# Side-chain swaps in a nanobody modeled against PatD

The binder covered a mostly helical surface of the cyanobacterial heterocyst frequency control protein PatD, where nonpolar and charged side chains lay beside a short loop. All structures and outcomes below were computed, not measured.

Target: MSIDAFRQSYAALHQQLEQFQAIAVQDDPQWMRTSFARIQQDFQQIVQQFDAIDLPHPIPACQTEISKQLRLLGMDVMYLQAARLSTTADNRRSQLLDRVEMLKGFCETVLSAISAEPT

Starting nanobody: QVKLQQSGGGLVQPGGSLRLSCAASESISSRNNMGWYRQAPGNQRELVATIMFPGFTIYADSVKGRFTISRDNAKNTVYLQMNNLEPGDTAVYYCNLAAVNPGGDVTQYWGQGTQVTVSS

Predicted complex (target, then binder):
Amino acid sequence: MSIDAFRQSYAALHQQLEQFQAIAVQDDPQWMRTSFARIQQDFQQIVQQFDAIDLPHPIPACQTEISKQLRLLGMDVMYLQAARLSTTADNRRSQLLDRVEMLKGFCETVLSAISAEPT
Amino acid sequence: QVKLQQSGGGLVQPGGSLRLSCAASESISSRNNMGWYRQAPGNQRELVATIMFPGFTIYADSVKGRFTISRDNAKNTVYLQMNNLEPGDTAVYYCNLAAVNPGGDVTQYWGQGTQVTVSS
Repeated sequence: MSIDAFRQSYAALHQQLEQFQAIAVQDDPQWMRTSFARIQQDFQQIVQQFDAIDLPHPIPACQTEISKQLRLLGMDVMYLQAARLSTTADNRRSQLLDRVEMLKGFCETVLSAISAEPT
Repeated sequence: QVKLQQSGGGLVQPGGSLRLSCAASESISSRNNMGWYRQAPGNQRELVATIMFPGFTIYADSVKGRFTISRDNAKNTVYLQMNNLEPGDTAVYYCNLAAVNPGGDVTQYWGQGTQVTVSS
């Protein structure tokens, strides 16, 4: 398991979050659920595949936060899809999009930390 | 292309304080990570402090309790307040910005470097 493979996995996760963000602007609930499920699965694979690597500070803290925020994003998806009023849906979509920005930020922190790892 | 302009630094006695500043040439999203790194002669560049969205901070163990990172998003500027400076803090300090391009690629920008010298 290499640091370069770990970095590539996080870059891919970041790109999936950007794609999810674009899907969330569109009104296609099934595509949103499918895209979210892929993000959850890919993050779990990162954690599992690289569990044996001694990750430099601050990456473990970021992964804990990403795990928490992905669970909350799943709730955002459900609440958006349950909304019956357009104003409620707009509010829930705005909250969902804010969380996606937060998740992208944590992924960027991981990528930055890998790139600047002192030896 | 974003340019990072650093200021502050200089010569200080042990126990003294300095404040480093780093201003970006254009508006920076609060989501973009900014940090400070340092490099002493004969050593590799090392992380000093990172400020992350929405305000989470991480410090190297050697500077915890002495250094404080902060940012002013309205001024597109990040600061490093360095207190109780020690000779081991002598290094060139670099500001860093990680910006994510379309398609998920990450571009890192570096400041020009600011010398900090702690000597009696």

Numbering ran sequentially along each chain, without an antibody scheme. Swapped positions were always the binder's. Each variant was compared with the reference, the best design up to that point.

## 1. Positions 31 and 101

This variant combined R to H at position 31 (CDR1) with N to Y at position 101 (CDR3). R31 had formed salt bridges with target E101 and E108, while N101 grazed target E18. The predicted verdict was destabilizing for binding. No reliable pose emerged. Histidine, shorter and mostly uncharged, probably replaced arginine poorly, although the tyrosine may have contributed.

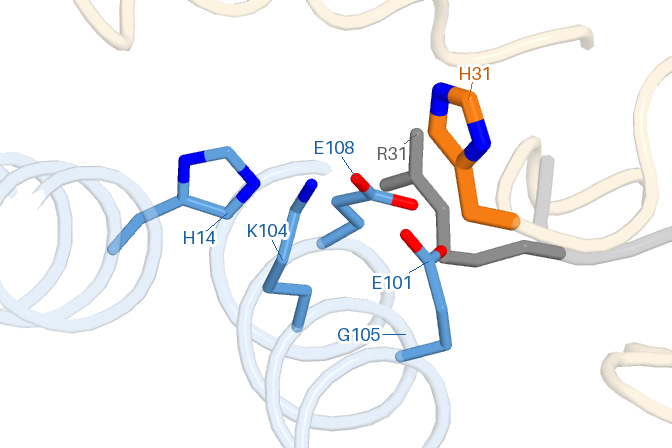
R to H at position 31 near target E101 and E108, with the old side chain gray, the new one orange and target residues blue. Only one of the repeated predictions is pictured each time, with dashes for its possible hydrogen bonds; the text counts only contacts that most of the models share.

## 2. Position 57

The swap was T to I at position 57 (CDR2), where threonine had made no lasting contact. Relative to the reference, it seemed to leave modeled complex formation unaffected. The pose shifted and I57 brushed target H57, with packing gained and lost elsewhere. The threonine was not retained as a site of change, and the reference stood.

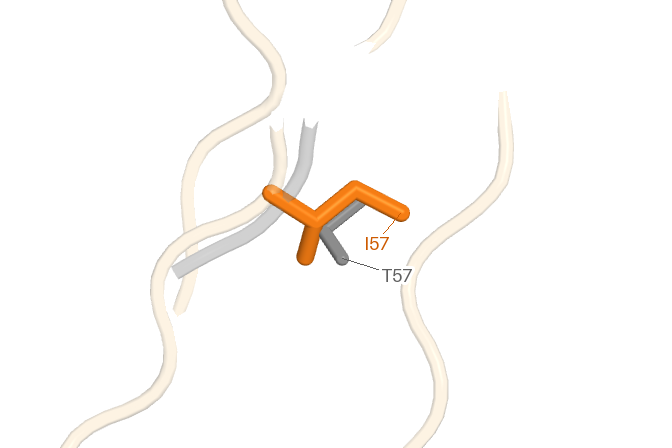
T to I at position 57, with the old binder overlaid on the new pose.

## 3. Positions 33 and 53

N to Y at position 33 (CDR1) accompanied F to M at position 53 (CDR2). N33 had hydrogen-bonded to target T109 and the G105 backbone, and F53 lay against target M102. As a result of these swaps, predicted affinity decreased. The binder's placement became uncertain, possibly through crowding by tyrosine, loss of the phenyl ring, or both.

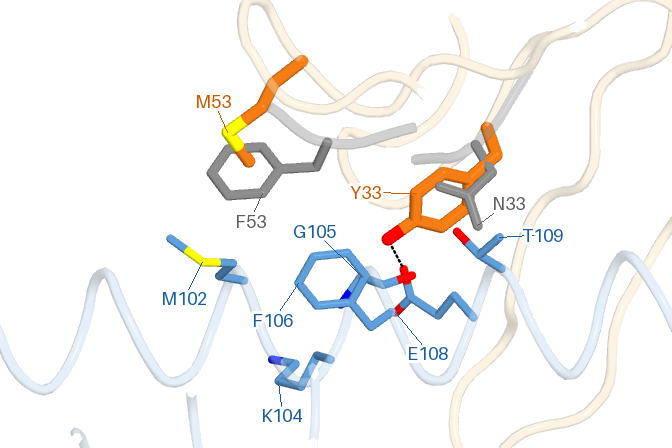
N to Y at position 33 and F to M at position 53, near target M102, G105 and T109.

## 4. Position 33

N to D at position 33 alone altered the amide that bonded to target G105 and T109. The modeled swap appeared to impair binding. No dependable pose was found. Aspartate kept asparagine's size but lacked its hydrogen-bond donor and brought negative charge near target E108, either of which could have been costly.

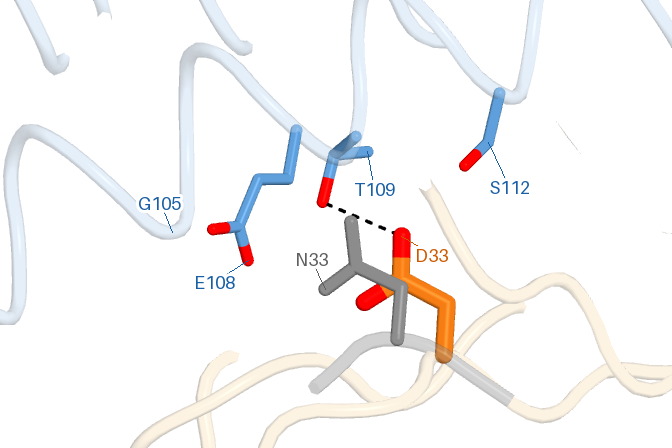
N to D at position 33, near target G105, E108 and T109.

## 5. Position 58

I to H at position 58 (CDR2) replaced a side chain resting on target H57 and P58. Its predicted annotation was affinity-enhancing, and the variant became the reference. H58 only skimmed target H57. The binder shifted, bringing its N33, V100 and V106 against target S112, L111 and S115, respectively, while some other packing lapsed. The gain plausibly came from this repositioning.

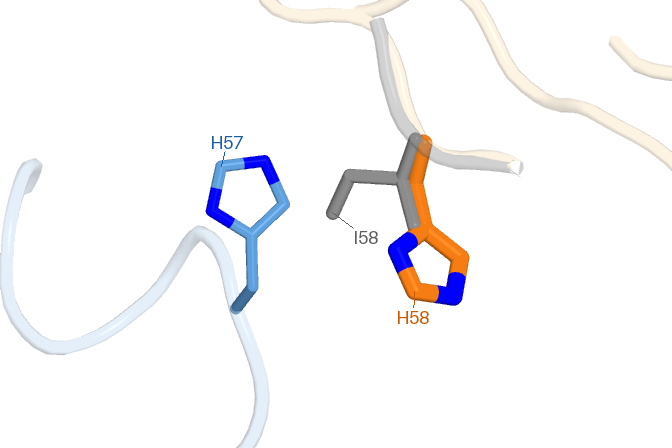
I to H at position 58 beside target H57, with the old binder overlaid on the new pose.

## 6. Position 104

G to L at position 104 (CDR3) added a side chain where glycine had lightly touched target A11, H14 and L111. Applied to this binder, it was predicted to be detrimental. Leucine packed against those residues, but binder F56 lost target P58 and binder V100 lost target L111. The loop may have needed glycine's compactness or flexibility.

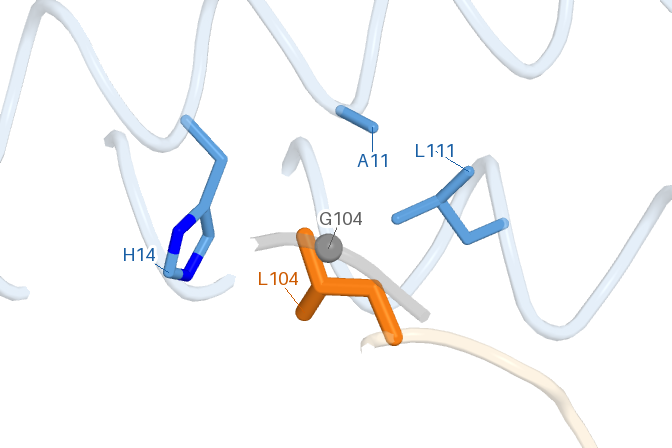
G to L at position 104, near target A11, H14 and L111.

## 7. Position 56

F to G at position 56 (CDR2) removed a ring nestled among target P58, A61, C62 and F106. The computed verdict was destabilizing for binding. The model could no longer place the binder with confidence, suggesting that the ring anchored it in this largely nonpolar patch.

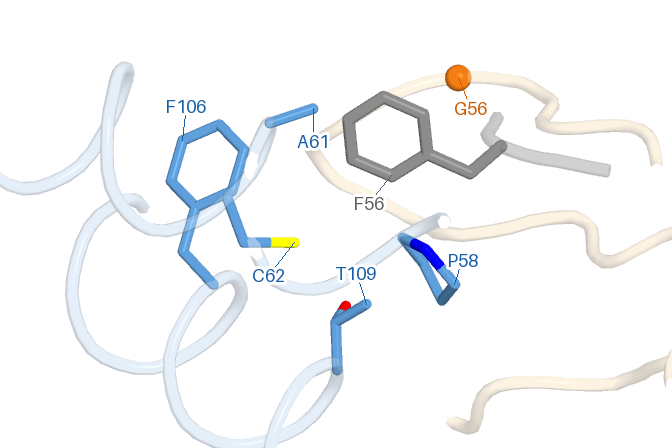
F to G at position 56, near target P58, A61, C62 and F106.

## 8. Position 56

F to L at position 56 put an aliphatic side chain at the same ring's site. Against the reference, it seemed to disfavor modeled complex formation. Leucine reached only target F106, and hydrogen bonds from binder R31 and F53 disappeared. Hydrophobicity apparently did not suffice without phenylalanine's reach.

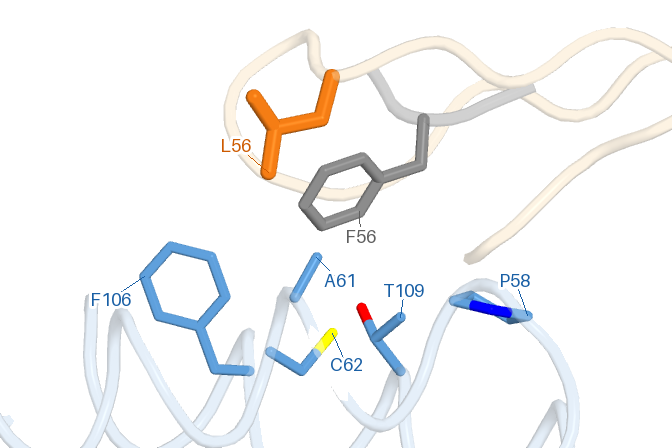
L in place of F at position 56, near target P58, C62 and F106.

## 9. Positions 52 and 102

M to Y at position 52 (CDR2) came with P to A at position 102 (CDR3). M52 had contacted target P58 and T109, while P102 grazed target E18. Predicted affinity increased, and both swaps were carried forward. Y52 extended the packing to target S112 and A113. A102 lay against target E18, and its backbone hydrogen-bonded to target H14. Broader coverage by the ring or release from proline's constraints could each have helped.

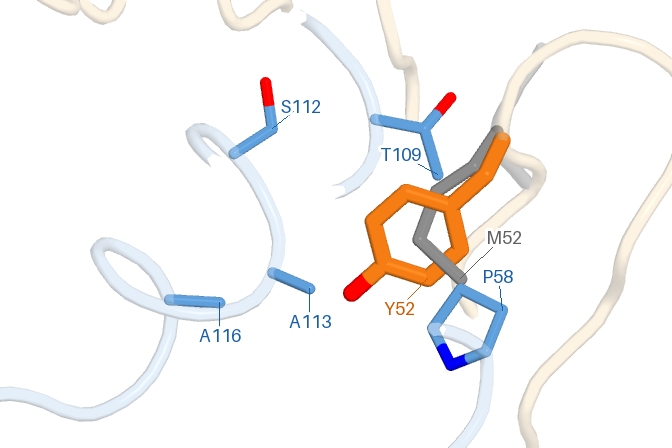
M to Y at position 52, near target P58, T109, S112 and A113.

## 10. Positions 33 and 53

N to S at position 33 was paired with F to I at position 53. N33 by then hydrogen-bonded to target S112, while F53 covered target M102, G105 and F106 and bonded through its backbone to T109. The modeled pair appeared to impair binding severely. No credible pose remained. Serine may have been too short, or branched isoleucine a poor substitute for a flat ring.

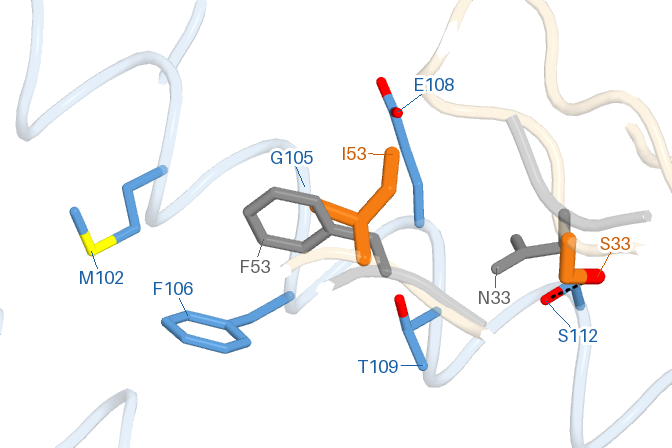
N to S at position 33 and F to I at position 53, near target M102, F106 and S112.

## 11. Position 58

H to S at position 58 replaced a residue with no persistent target contact. The computed annotation was affinity-enhancing, making this the reference. Serine merely brushed target H57, so the contacts did not explain the gain.

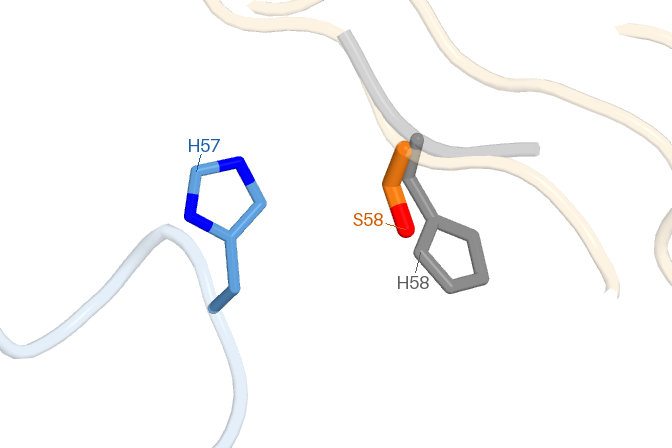
H to S at position 58, beside target H57.

## 12. Position 108

Q to H at position 108 (CDR3) changed a residue in marginal contact with target S115. It was predicted to be neutral for binding and was not kept. Histidine hydrogen-bonded to S115, but such a peripheral bond may offer little over bonding to water.

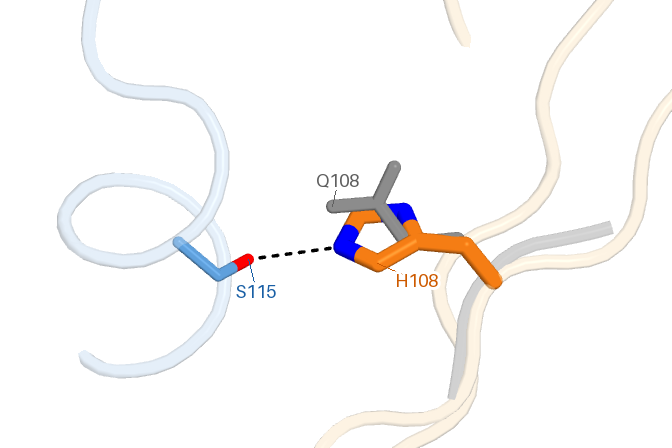
Q to H at position 108, beside target S115.

## 13. Position 53

F to A at position 53 removed the ring covering target M102, G105 and F106. The predicted verdict was strongly destabilizing. The backbone bond to target T109 survived, but the packing vanished, and binder Y52 and T57 also lost contacts. The ring probably helped seat the whole CDR2 loop.

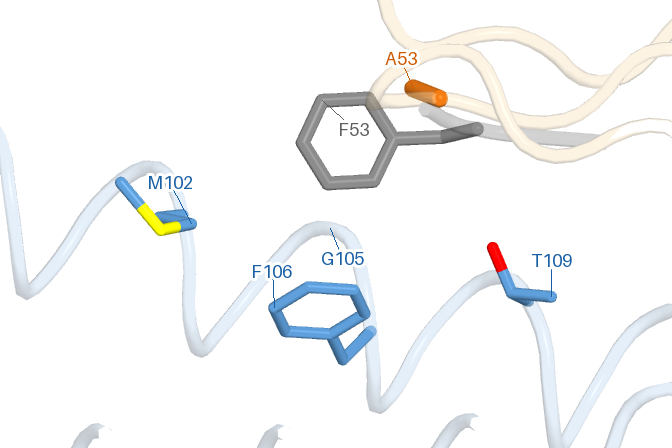
F to A at position 53, near target M102, G105 and F106.

## 14. Positions 31 and 57

R to D at position 31 accompanied T to S at position 57. R31 had paired with target E101 and E108, and the T57 backbone with target H57. Relative to the reference, the variant seemed to disfavor modeled complex formation heavily. Its pose was unresolved. Repulsion between aspartate and the glutamates was the likelier cause, though neither swap was tested alone.

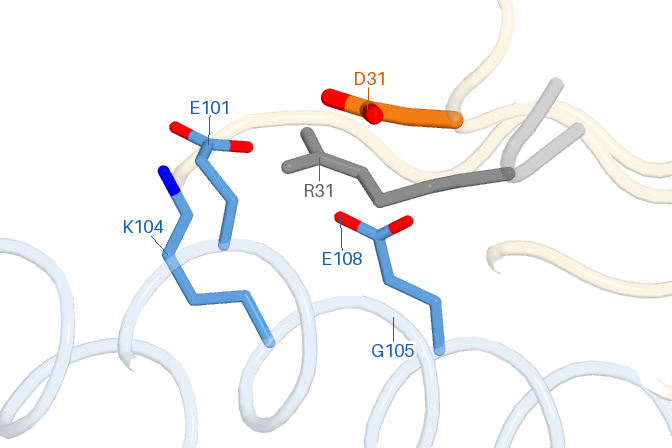
R to D at position 31, near target E101, K104 and E108.

## 15. Position 53

F to L at position 53 offered another hydrophobic side chain to the target M102, G105 and F106 that the ring had covered. Predicted affinity fell sharply. Leucine reached the same residues, but the pose shifted, the backbone bond to target T109 disappeared, and binder Y52 left target S112 and A113. Side-chain shape apparently mattered here.

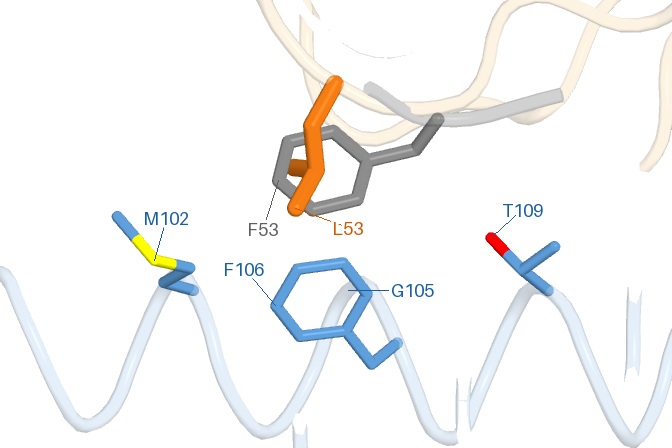
F to L at position 53, near target M102, F106 and T109.

## 16. Positions 54 and 103

P to I at position 54 (CDR2) joined G to Q at position 103 (CDR3). P54 had rested on target F106, while G103 skimmed target A11 and Q15. The modeled swaps appeared to impair binding greatly. I54 additionally reached target T109 and Q103 stayed marginal, but binder R31, N33 and Y52 lost packing. Replacing either proline or glycine could have disturbed loop geometry.

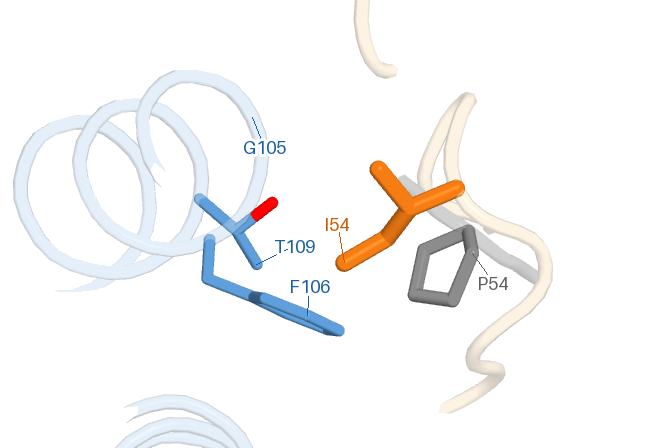
P to I at position 54, near target F106 and T109.

## 17. Positions 57 and 105

T to I at position 57 came with D to E at position 105 (CDR3). The T57 backbone had bonded to target H57, and D105 had no stable contact. The predicted annotation was affinity-enhancing, and both swaps entered the reference. The contacts were unchanged and offered no explanation. Isoleucine alone had been neutral in variant 2, but in a different background, so neither swap could be credited.

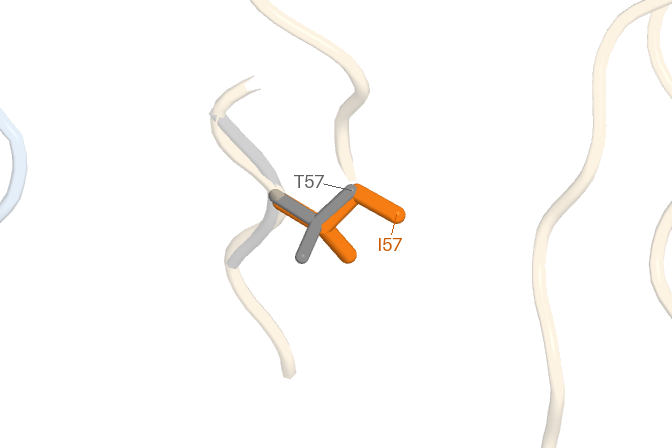
T to I at position 57, with no target residue close enough to draw.

## 18. Position 58

S to N at position 58 enlarged a side chain that grazed target H57. It was predicted to be neutral for binding, and serine was kept. Asparagine packed against H57, suggesting that closer contact there brought little benefit.

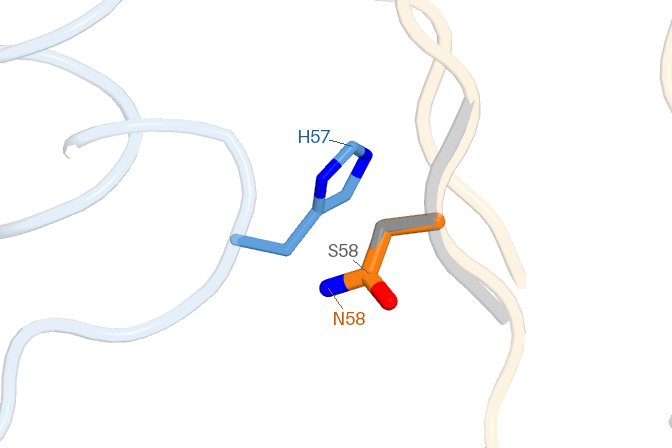
S to N at position 58, beside target H57.

## Final design and target preferences

Variant 17 was the best overall, carrying Y52, I57, S58, A102 and E105. It was predicted to bind far better than the starting nanobody, with a confidently modeled interface.

Final sequence: QVKLQQSGGGLVQPGGSLRLSCAASESISSRNNMGWYRQAPGNQRELVATIYFPGFISYADSVKGRFTISRDNAKNTVYLQMNNLEPGDTAVYYCNLAAVNAGGEVTQYWGQGTQVTVSS

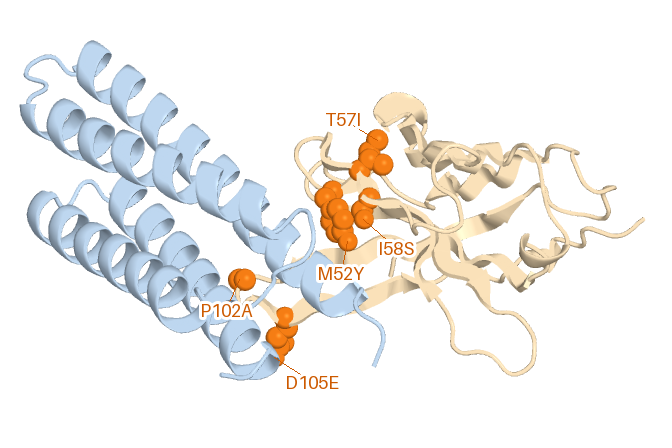
The final complex, with the target pale blue, the binder pale orange and side chains differing from the start as orange spheres.

The predictions favored an aromatic CDR2 core: binder F53 over target M102, G105 and F106, and binder F56 among target P58, A61, C62 and F106. Binder Y52 extended this surface to target A113, although its benefit was never isolated. CDR1 was best served by positively charged R31 facing target E101 and E108, and neutral N33 bonding to target S112. At the margins, a small polar residue suited binder position 58, and the CDR3 backbone engaged target H14.

The predictions argued against aliphatic replacements for either phenylalanine, acids in CDR1 near the target glutamates, and bulk at binder position 104, and more tentatively against replacing binder P54 or G103. Added peripheral contacts alone did not improve predicted binding.